# Antibody substitutions against a Sphingobium DUF1905 protein

The target is a DUF1905 domain-containing protein from Sphingobium.

Target sequence: MPHEAERLRFTFEAEVISWRGPAPYVFIAVPLHDAQALREAGRAVSYGWGMIPAKVTIADVTFETSLFPRDGSYYLPLRDKVRAQLDISVGDRVSVTLEVPAASPRAG

Starting Fv, numbered sequentially along each chain: VH: EVQLLESGGGLVQPGGSLRLSCAASGFTFSDHFMSWVRQAPGKGLEWVSAISEIFNTTYYADSVKGRFTISRDNSKNTLYLQMNSLRAEDTAVYYCAKQAPGRSYLDFWGQGTLVTVSS VL: DIQMTQSPSSLSASVGDRVTITCRASQSIGNKLNWYQQKPGKAPKLLIYAASSLQSGVPSRFSGSGSGTDFTLTISSLQPEDFATYYCQQLSDTSLTFGQGTKVEIK

Co-folded model of the target and the binder:
Amino acid sequence: MPHEAERLRFTFEAEVISWRGPAPYVFIAVPLHDAQALREAGRAVSYGWGMIPAKVTIADVTFETSLFPRDGSYYLPLRDKVRAQLDISVGDRVSVTLEVPAASPRAG
Amino acid sequence: EVQLLESGGGLVQPGGSLRLSCAASGFTFSDHFMSWVRQAPGKGLEWVSAISEIFNTTYYADSVKGRFTISRDNSKNTLYLQMNSLRAEDTAVYYCAKQAPGRSYLDFWGQGTLVTVSS
Amino acid sequence: DIQMTQSPSSLSASVGDRVTITCRASQSIGNKLNWYQQKPGKAPKLLIYAASSLQSGVPSRFSGSGSGTDFTLTISSLQPEDFATYYCQQLSDTSLTFGQGTKVEIK
């Protein structure tokens, strides 16, 4: 359980997946059992359309992104630059750490 | 340089239809939420609709829900607004606007296209 | 939906005056309030985001303050190019709402 408001951390394993809609993207889905806690942790810092800013760490690479609400949980986009740094592909399983900030970040 | 260019406005009778287009350049279009915002002559700004960068989730103001359809074609860097069952109160300049990544504000706006709904 | 109410609807001021515009949300929005400037015949331009953060390229005479339901845009020394209409804006999970606007006229 997170014990400090400014450091709300979630760790899980998930598969790298693709979404084939009009704007194809590569994602990680946050497990449904973490969704409610993540929504609560993100309420103070969420911005338009319910998105939550997060700092993400996978295999020693740390990056910032937005978590997109969908299907009762959140999807974490893996942009091309990040995937190249991590040398990961669709179908890989990864260990993910999410940190929800105490205040909305300014970086885009 | 970011550019947004609206087109497709014109004069239409009540009950008619129009399709607006917004051609985008100077940024990675598929990475951004896009909105339509309108302004009736001499009036304030009214948000109309938005579409997400991912999943193409759509959002509508109550005043247009069921009559307007927002869509995008990322291969053509183009945002659309299909307007059906037009009413006199839909008369406005329609702006295309992009949302800044990771933010809640619209950081670039087009110059707008005028839609006039009149008998 | 969250209603945004601006005050005043219009004002007249002289060059060099301090101008204050307020915006009230019908329920708490934290600091998630943005300000835009619109000059006649032009599209709106972002001035302030997150209640108090100044957008790049905006002169330092513009400042924003407030949180929760009550917000203020201040122009510390009005310039001739500041003749415009100003709008506050919030974005919730499902809708985007503007205030009705405040027209600033030069005496």

All structures and binding changes described here come from computation, not experiment.

## Heavy F33S and light D93K

Heavy F33, in CDR-H1, rests against target W49, M51 and F68, while light D93, in CDR-L3, meets target G50. The mutant is predicted to bind far worse than the starting baseline. Its position on the target is uncertain, but serine probably leaves a hydrophobic patch uncovered, and the charge reversal may also contribute.

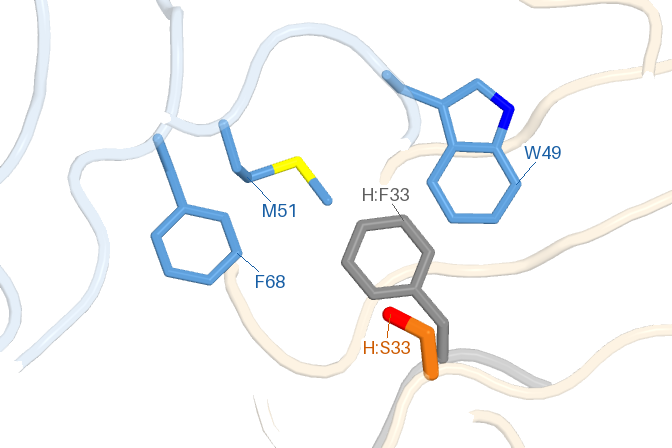
Heavy F33S beside target W49, M51 and F68, with the old side chain gray, the new one orange and the target blue. In every panel, a dashed line is a polar contact in that particular model; the description keeps to bonds found in a majority of the models.

## Heavy F55L and R103Y

In CDR-H2, heavy F55 nestles among target W19, F27, R70 and Y75. Heavy R103, in CDR-H3, lies against target R106. Predicted binding is far worse, and no reliable complex emerges. Leucine keeps the hydrophobicity but may lack the flat face that suits an aromatic cluster.

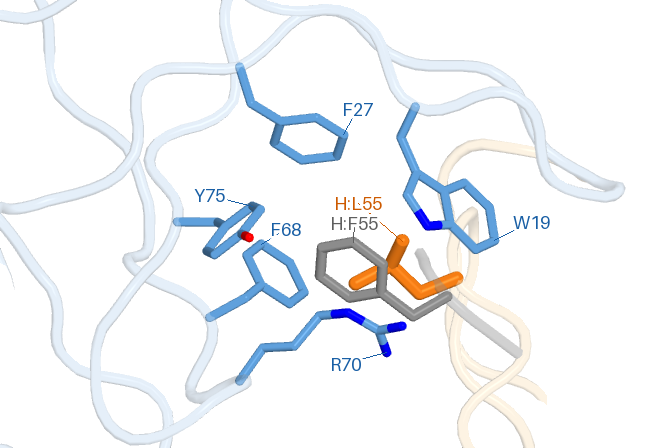
Heavy F55L laid onto the baseline pose, near target W19, F27, F68, R70 and Y75.

## Heavy F33H, F55V and R103K with light L91H

Those three heavy positions change together with light L91, which contacts target G48 and W49. This mutant is also predicted to bind far worse, with no trustworthy placement. Three hydrophobic contact residues become smaller or more polar at once, a plausible cause that cannot be pinned on any one.

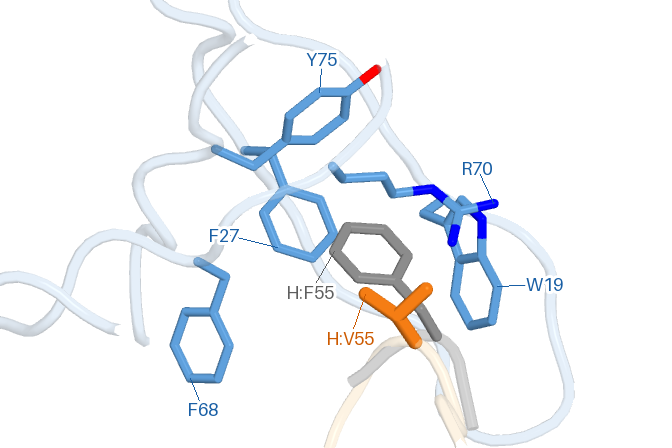
Heavy F55V superimposed on the baseline pose, among target W19, F27, F68, R70 and Y75.

## Heavy F55L with light S53P, S95I and L96A

Beyond heavy F55 in its aromatic cluster, these positions touch little: light S95 and L96 graze target W49, and light S53 has no consistent partner. The mutant is predicted to bind worse. Its contacts are unresolved. Losing the phenyl ring is again a suspect, though proline could also distort CDR-L2.

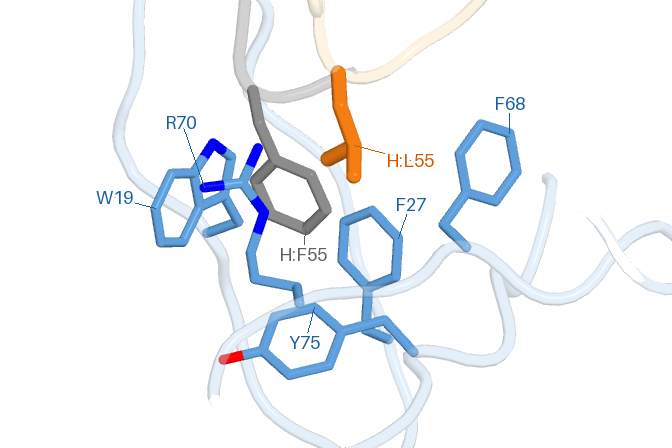
Heavy F55L with target W19, F27, F68, R70 and Y75.

## Light A50G and S92R

Light A50 makes no stable contact, and light S92 only brushes target G48 and W49. The pair is predicted to bind far worse, which such faint contacts do not explain. The pose is uncertain, but arginine may be too bulky here or be repelled by target R43.

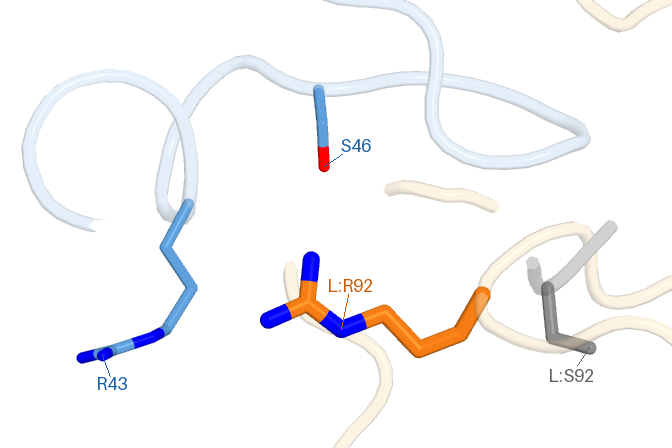
Light S92R placed on the baseline pose, near target R43 and S46.

## Heavy D31V, F55Y and R103D with light S95M

Heavy D31 forms a salt bridge with target R79. The other residues replaced are heavy F55 in the aromatic cluster, heavy R103 against target R106 and light S95 beside target W49. Binding is predicted to be worse, again without a dependable pose. Valine cannot form the salt bridge, and tyrosine's hydroxyl may fit the cluster poorly.

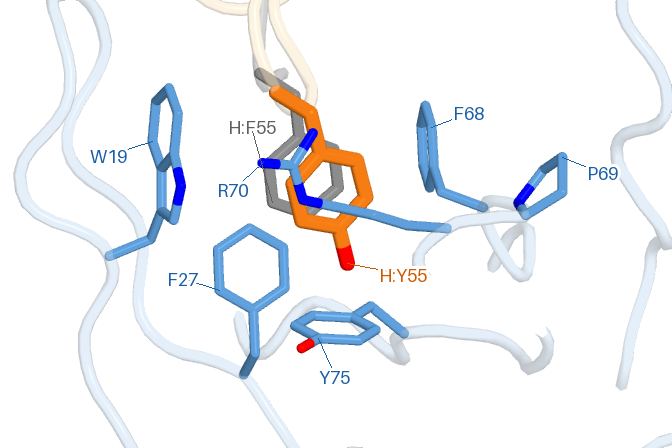
Heavy F55Y overlaid on the baseline pose, with target W19, F27, F68, P69, R70 and Y75.

## Heavy P101K and R103K

Both substitutions fall in CDR-H3, where P101 has no lasting target contact and R103 adjoins target R106. The mutant is predicted to bind better and becomes the baseline. Heavy K103 just reaches target Y47, while heavy K101 sits near the like-charged target R79, so the contacts offer little explanation. Removing proline may let the loop settle differently, or parting the two arginines may relieve strain.

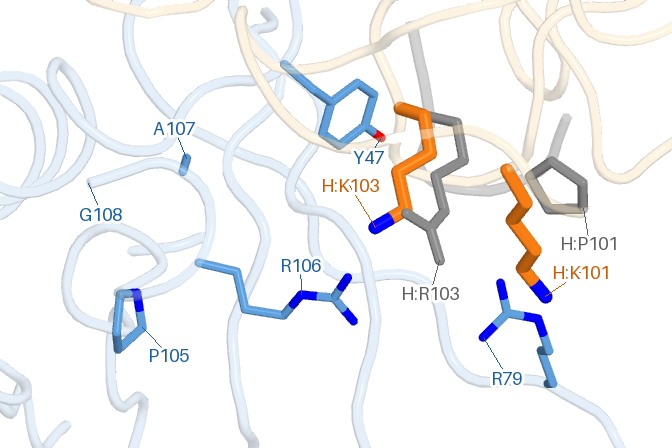
Heavy P101K and R103K with target Y47, R79 and P105 through G108.

## Heavy K103Q and light L96H

Heavy K103 skims target Y47, and light L96 skims target W49. Replacing them gives a mutant predicted to bind worse. Heavy Q103 stays marginal, while light H96 packs against target G48 and W49 and hydrogen bonds to the G48 backbone. Despite further gains elsewhere, heavy Q99 loses its hydrogen bond to target W49, and heavy E53 and F55 lose target F68 and R70, respectively. Histidine may gain its contacts by displacing more useful ones.

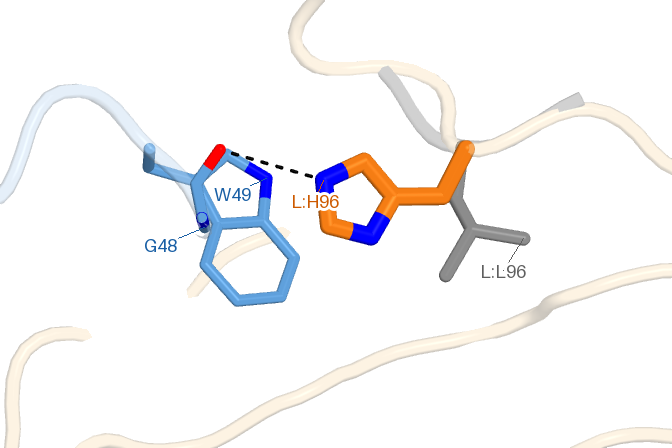
Light L96H beside target G48 and W49.

## Heavy F33I and S104Y

In this baseline, heavy F33 covers target W49 and M51, and heavy S104 has slight contact with target Y47. The prediction is for worse binding. Heavy I33 keeps both partners, both new side chains press against target Y47, and heavy Q99 bonds to the Y47 backbone, but heavy F55 loses target R70. A branched side chain may match W49 less well than a ring, or tyrosine may crowd the site.

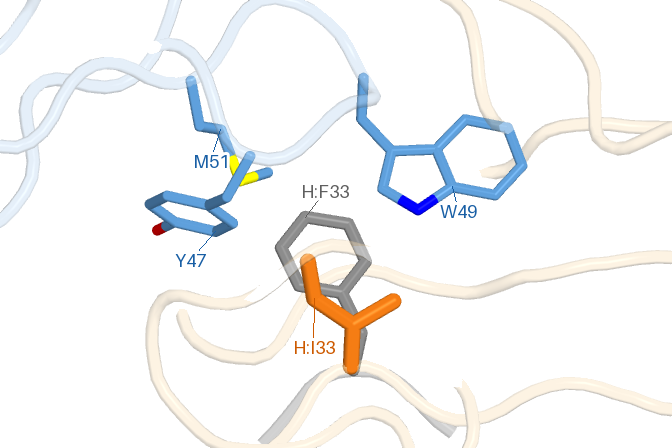
Heavy F33I with target Y47, W49 and M51.

## Heavy F33H, F55L and Q99E with light L96I

Heavy F33, heavy Q99 and light L96 all border target W49, while heavy F55 now touches target W19, F27, F68, R70 and Y75. The mutant is predicted to bind far worse. Heavy H33 and E99 preserve the old contacts and light I96 packs more closely on W49, but heavy L55 retains only target F27 and F68. That shrunken footprint is a likely cause, perhaps compounded by burying more polar groups beside W49.

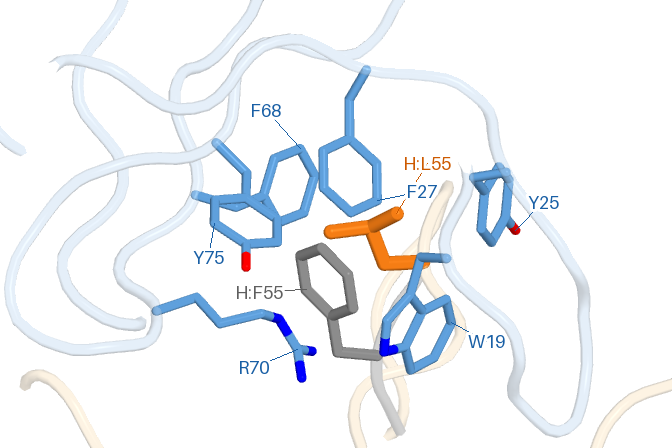
Heavy F55L among target W19, Y25, F27, F68, R70 and Y75.

## Light G30Y and S92D

Light G30, in CDR-L1, has no regular partner, and light S92 makes a backbone-to-backbone hydrogen bond with target W49. With better predicted binding, this mutant takes over as the baseline. Light Y30 reaches target A44, D92 keeps the backbone bond, and light K32 gains one to the backbone of target R43. Tyrosine probably adds useful buried surface, and aspartate may suit the positive charge nearby, though neither is tested alone.

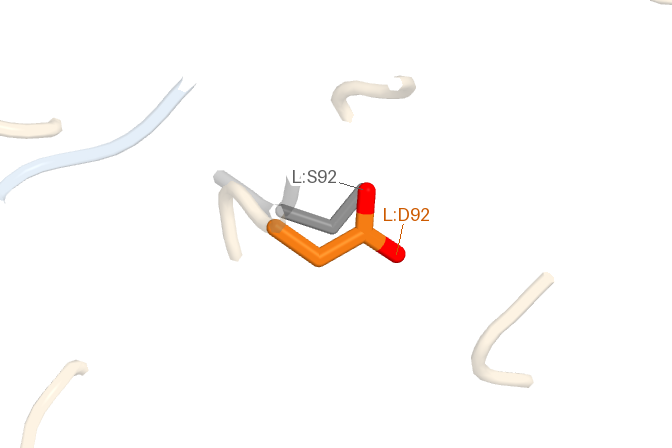
Light S92D, with no target residue close enough to be drawn.

## Heavy Y59N and light S95E

Heavy Y59 lies against target W49, which light S95 only grazes. Together the substitutions are predicted to bind worse. Both contacts persist and new hydrogen bonds form to target S46 and G48, but light D92 loses its backbone bond to W49. Smaller or charged neighbors may hold the tryptophan less securely.

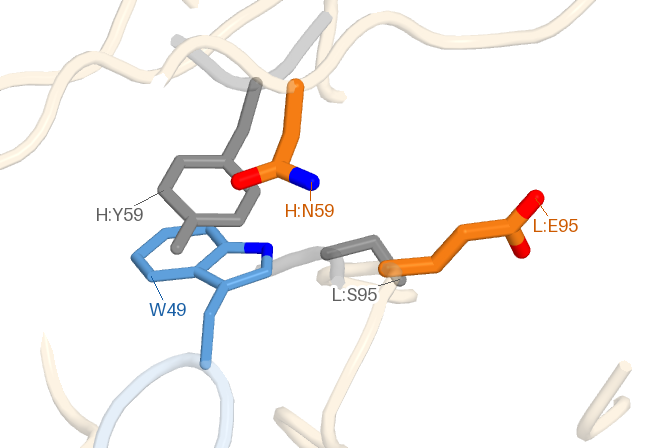
Heavy Y59N and light S95E around target W49.

## Heavy F33M and F55R

These substitutions remove the ring covering target W49 and M51 and the ring in the aromatic cluster. Far worse binding is predicted. Heavy M33 keeps only W49, heavy R55 abandons the cluster and merely brushes target A23, and heavy E53 loses target F68. Flexible chains, especially a charged one, seem poor replacements for flat hydrophobic faces.

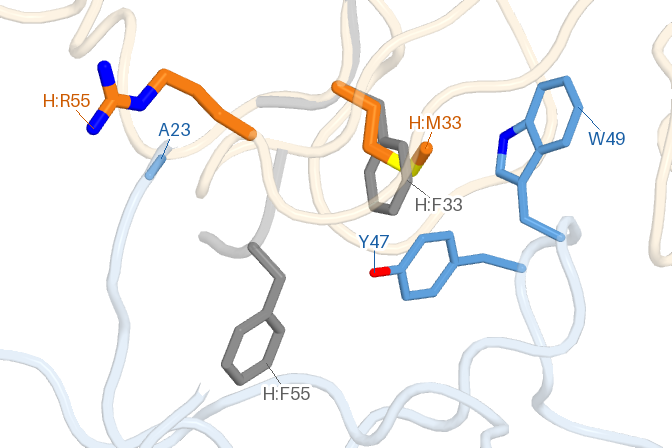
Heavy F33M and F55R near target A23, Y47 and W49, with the old binder laid onto the new pose.

## Heavy E53H with light N31W, T94N and L96M

Heavy E53 contacts target F68, light N31 has no steady partner, and light T94 and L96 sit at the fringe of target W49. The mutant is predicted to bind better, so all four substitutions enter the baseline. Light W31 spreads across target A44, A103, S104 and P105, while the other three keep much the same contacts. The broad indole surface is the likeliest source of the gain, although no mutant isolates it.

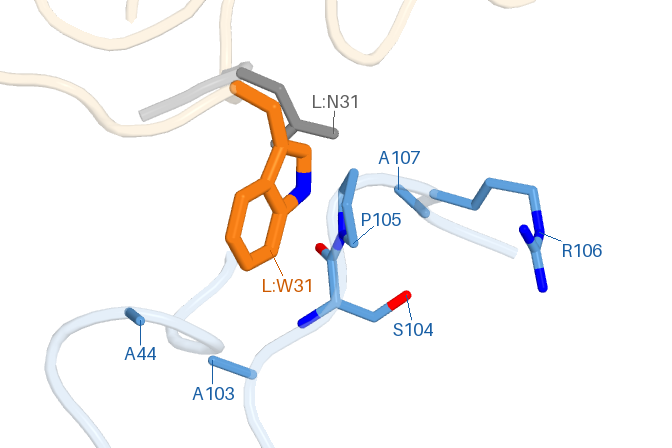
Light N31W with target A44 and A103 through A107.

## Heavy S104T and light D92T

Heavy S104 lightly touches target Y47, and light D92 bonds through its backbone to target W49. The two threonines are predicted to bind worse. Heavy T104 packs against Y47 and light T92 keeps the bond, but heavy I54 loses target P77 and light W31 loses target S104. Branching may nudge the loops out of place, or the lost negative charge may matter.

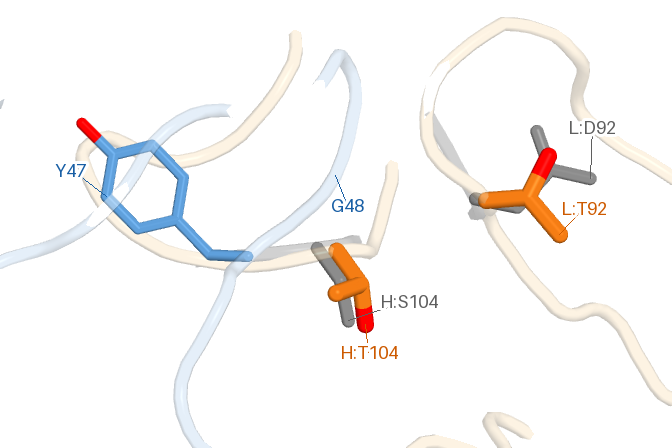
Heavy S104T and light D92T near target Y47 and G48.

## The resulting design

The best design carries heavy E53H, P101K and R103K with light G30Y, N31W, S92D, T94N and L96M. It is predicted to bind far better than the start, with a confidently modelled interface.

Final sequences: VH: EVQLLESGGGLVQPGGSLRLSCAASGFTFSDHFMSWVRQAPGKGLEWVSAISHIFNTTYYADSVKGRFTISRDNSKNTLYLQMNSLRAEDTAVYYCAKQAKGKSYLDFWGQGTLVTVSS VL: DIQMTQSPSSLSASVGDRVTITCRASQSIYWKLNWYQQKPGKAPKLLIYAASSLQSGVPSRFSGSGSGTDFTLTISSLQPEDFATYYCQQLDDNSMTFGQGTKVEIK

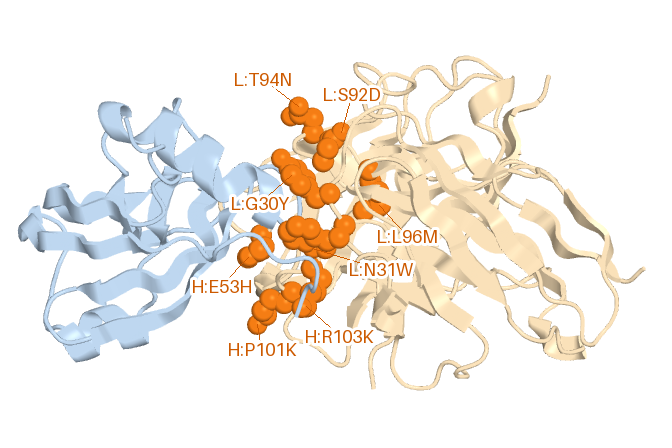
The final complex, with the target pale blue, the binder pale orange and side chains that differ from the start as orange spheres.

## What the predictions favor

The predictions favor enclosing target W49 with heavy F33, W47, A50 and Y59 and light L91, supported by hydrogen bonds from heavy Q99 and the backbone of light 92. They also favor phenylalanine at heavy 55, within the cluster of target W19, F27, F68, R70 and Y75, with hydrophobic heavy I54 alongside. Every mutant replacing heavy F33 or F55 has worse predicted binding, though each carries other substitutions.

The room for growth appears to be in CDR-L1, where large aromatics at light 30 and 31 cover target A44 and A103 through P105, and light K32 bonds to the backbone of target R43, A44 and S46. Aspartate is the favored residue at light 92, and the lysine pair at heavy 101 and 103 is worth keeping despite its sparse contacts.

On this evidence, avoid arginine or threonine at light 92, extra bulk at heavy 104, and more polar replacements for the aromatics around target W49. New contacts appear to help only when the established ones survive.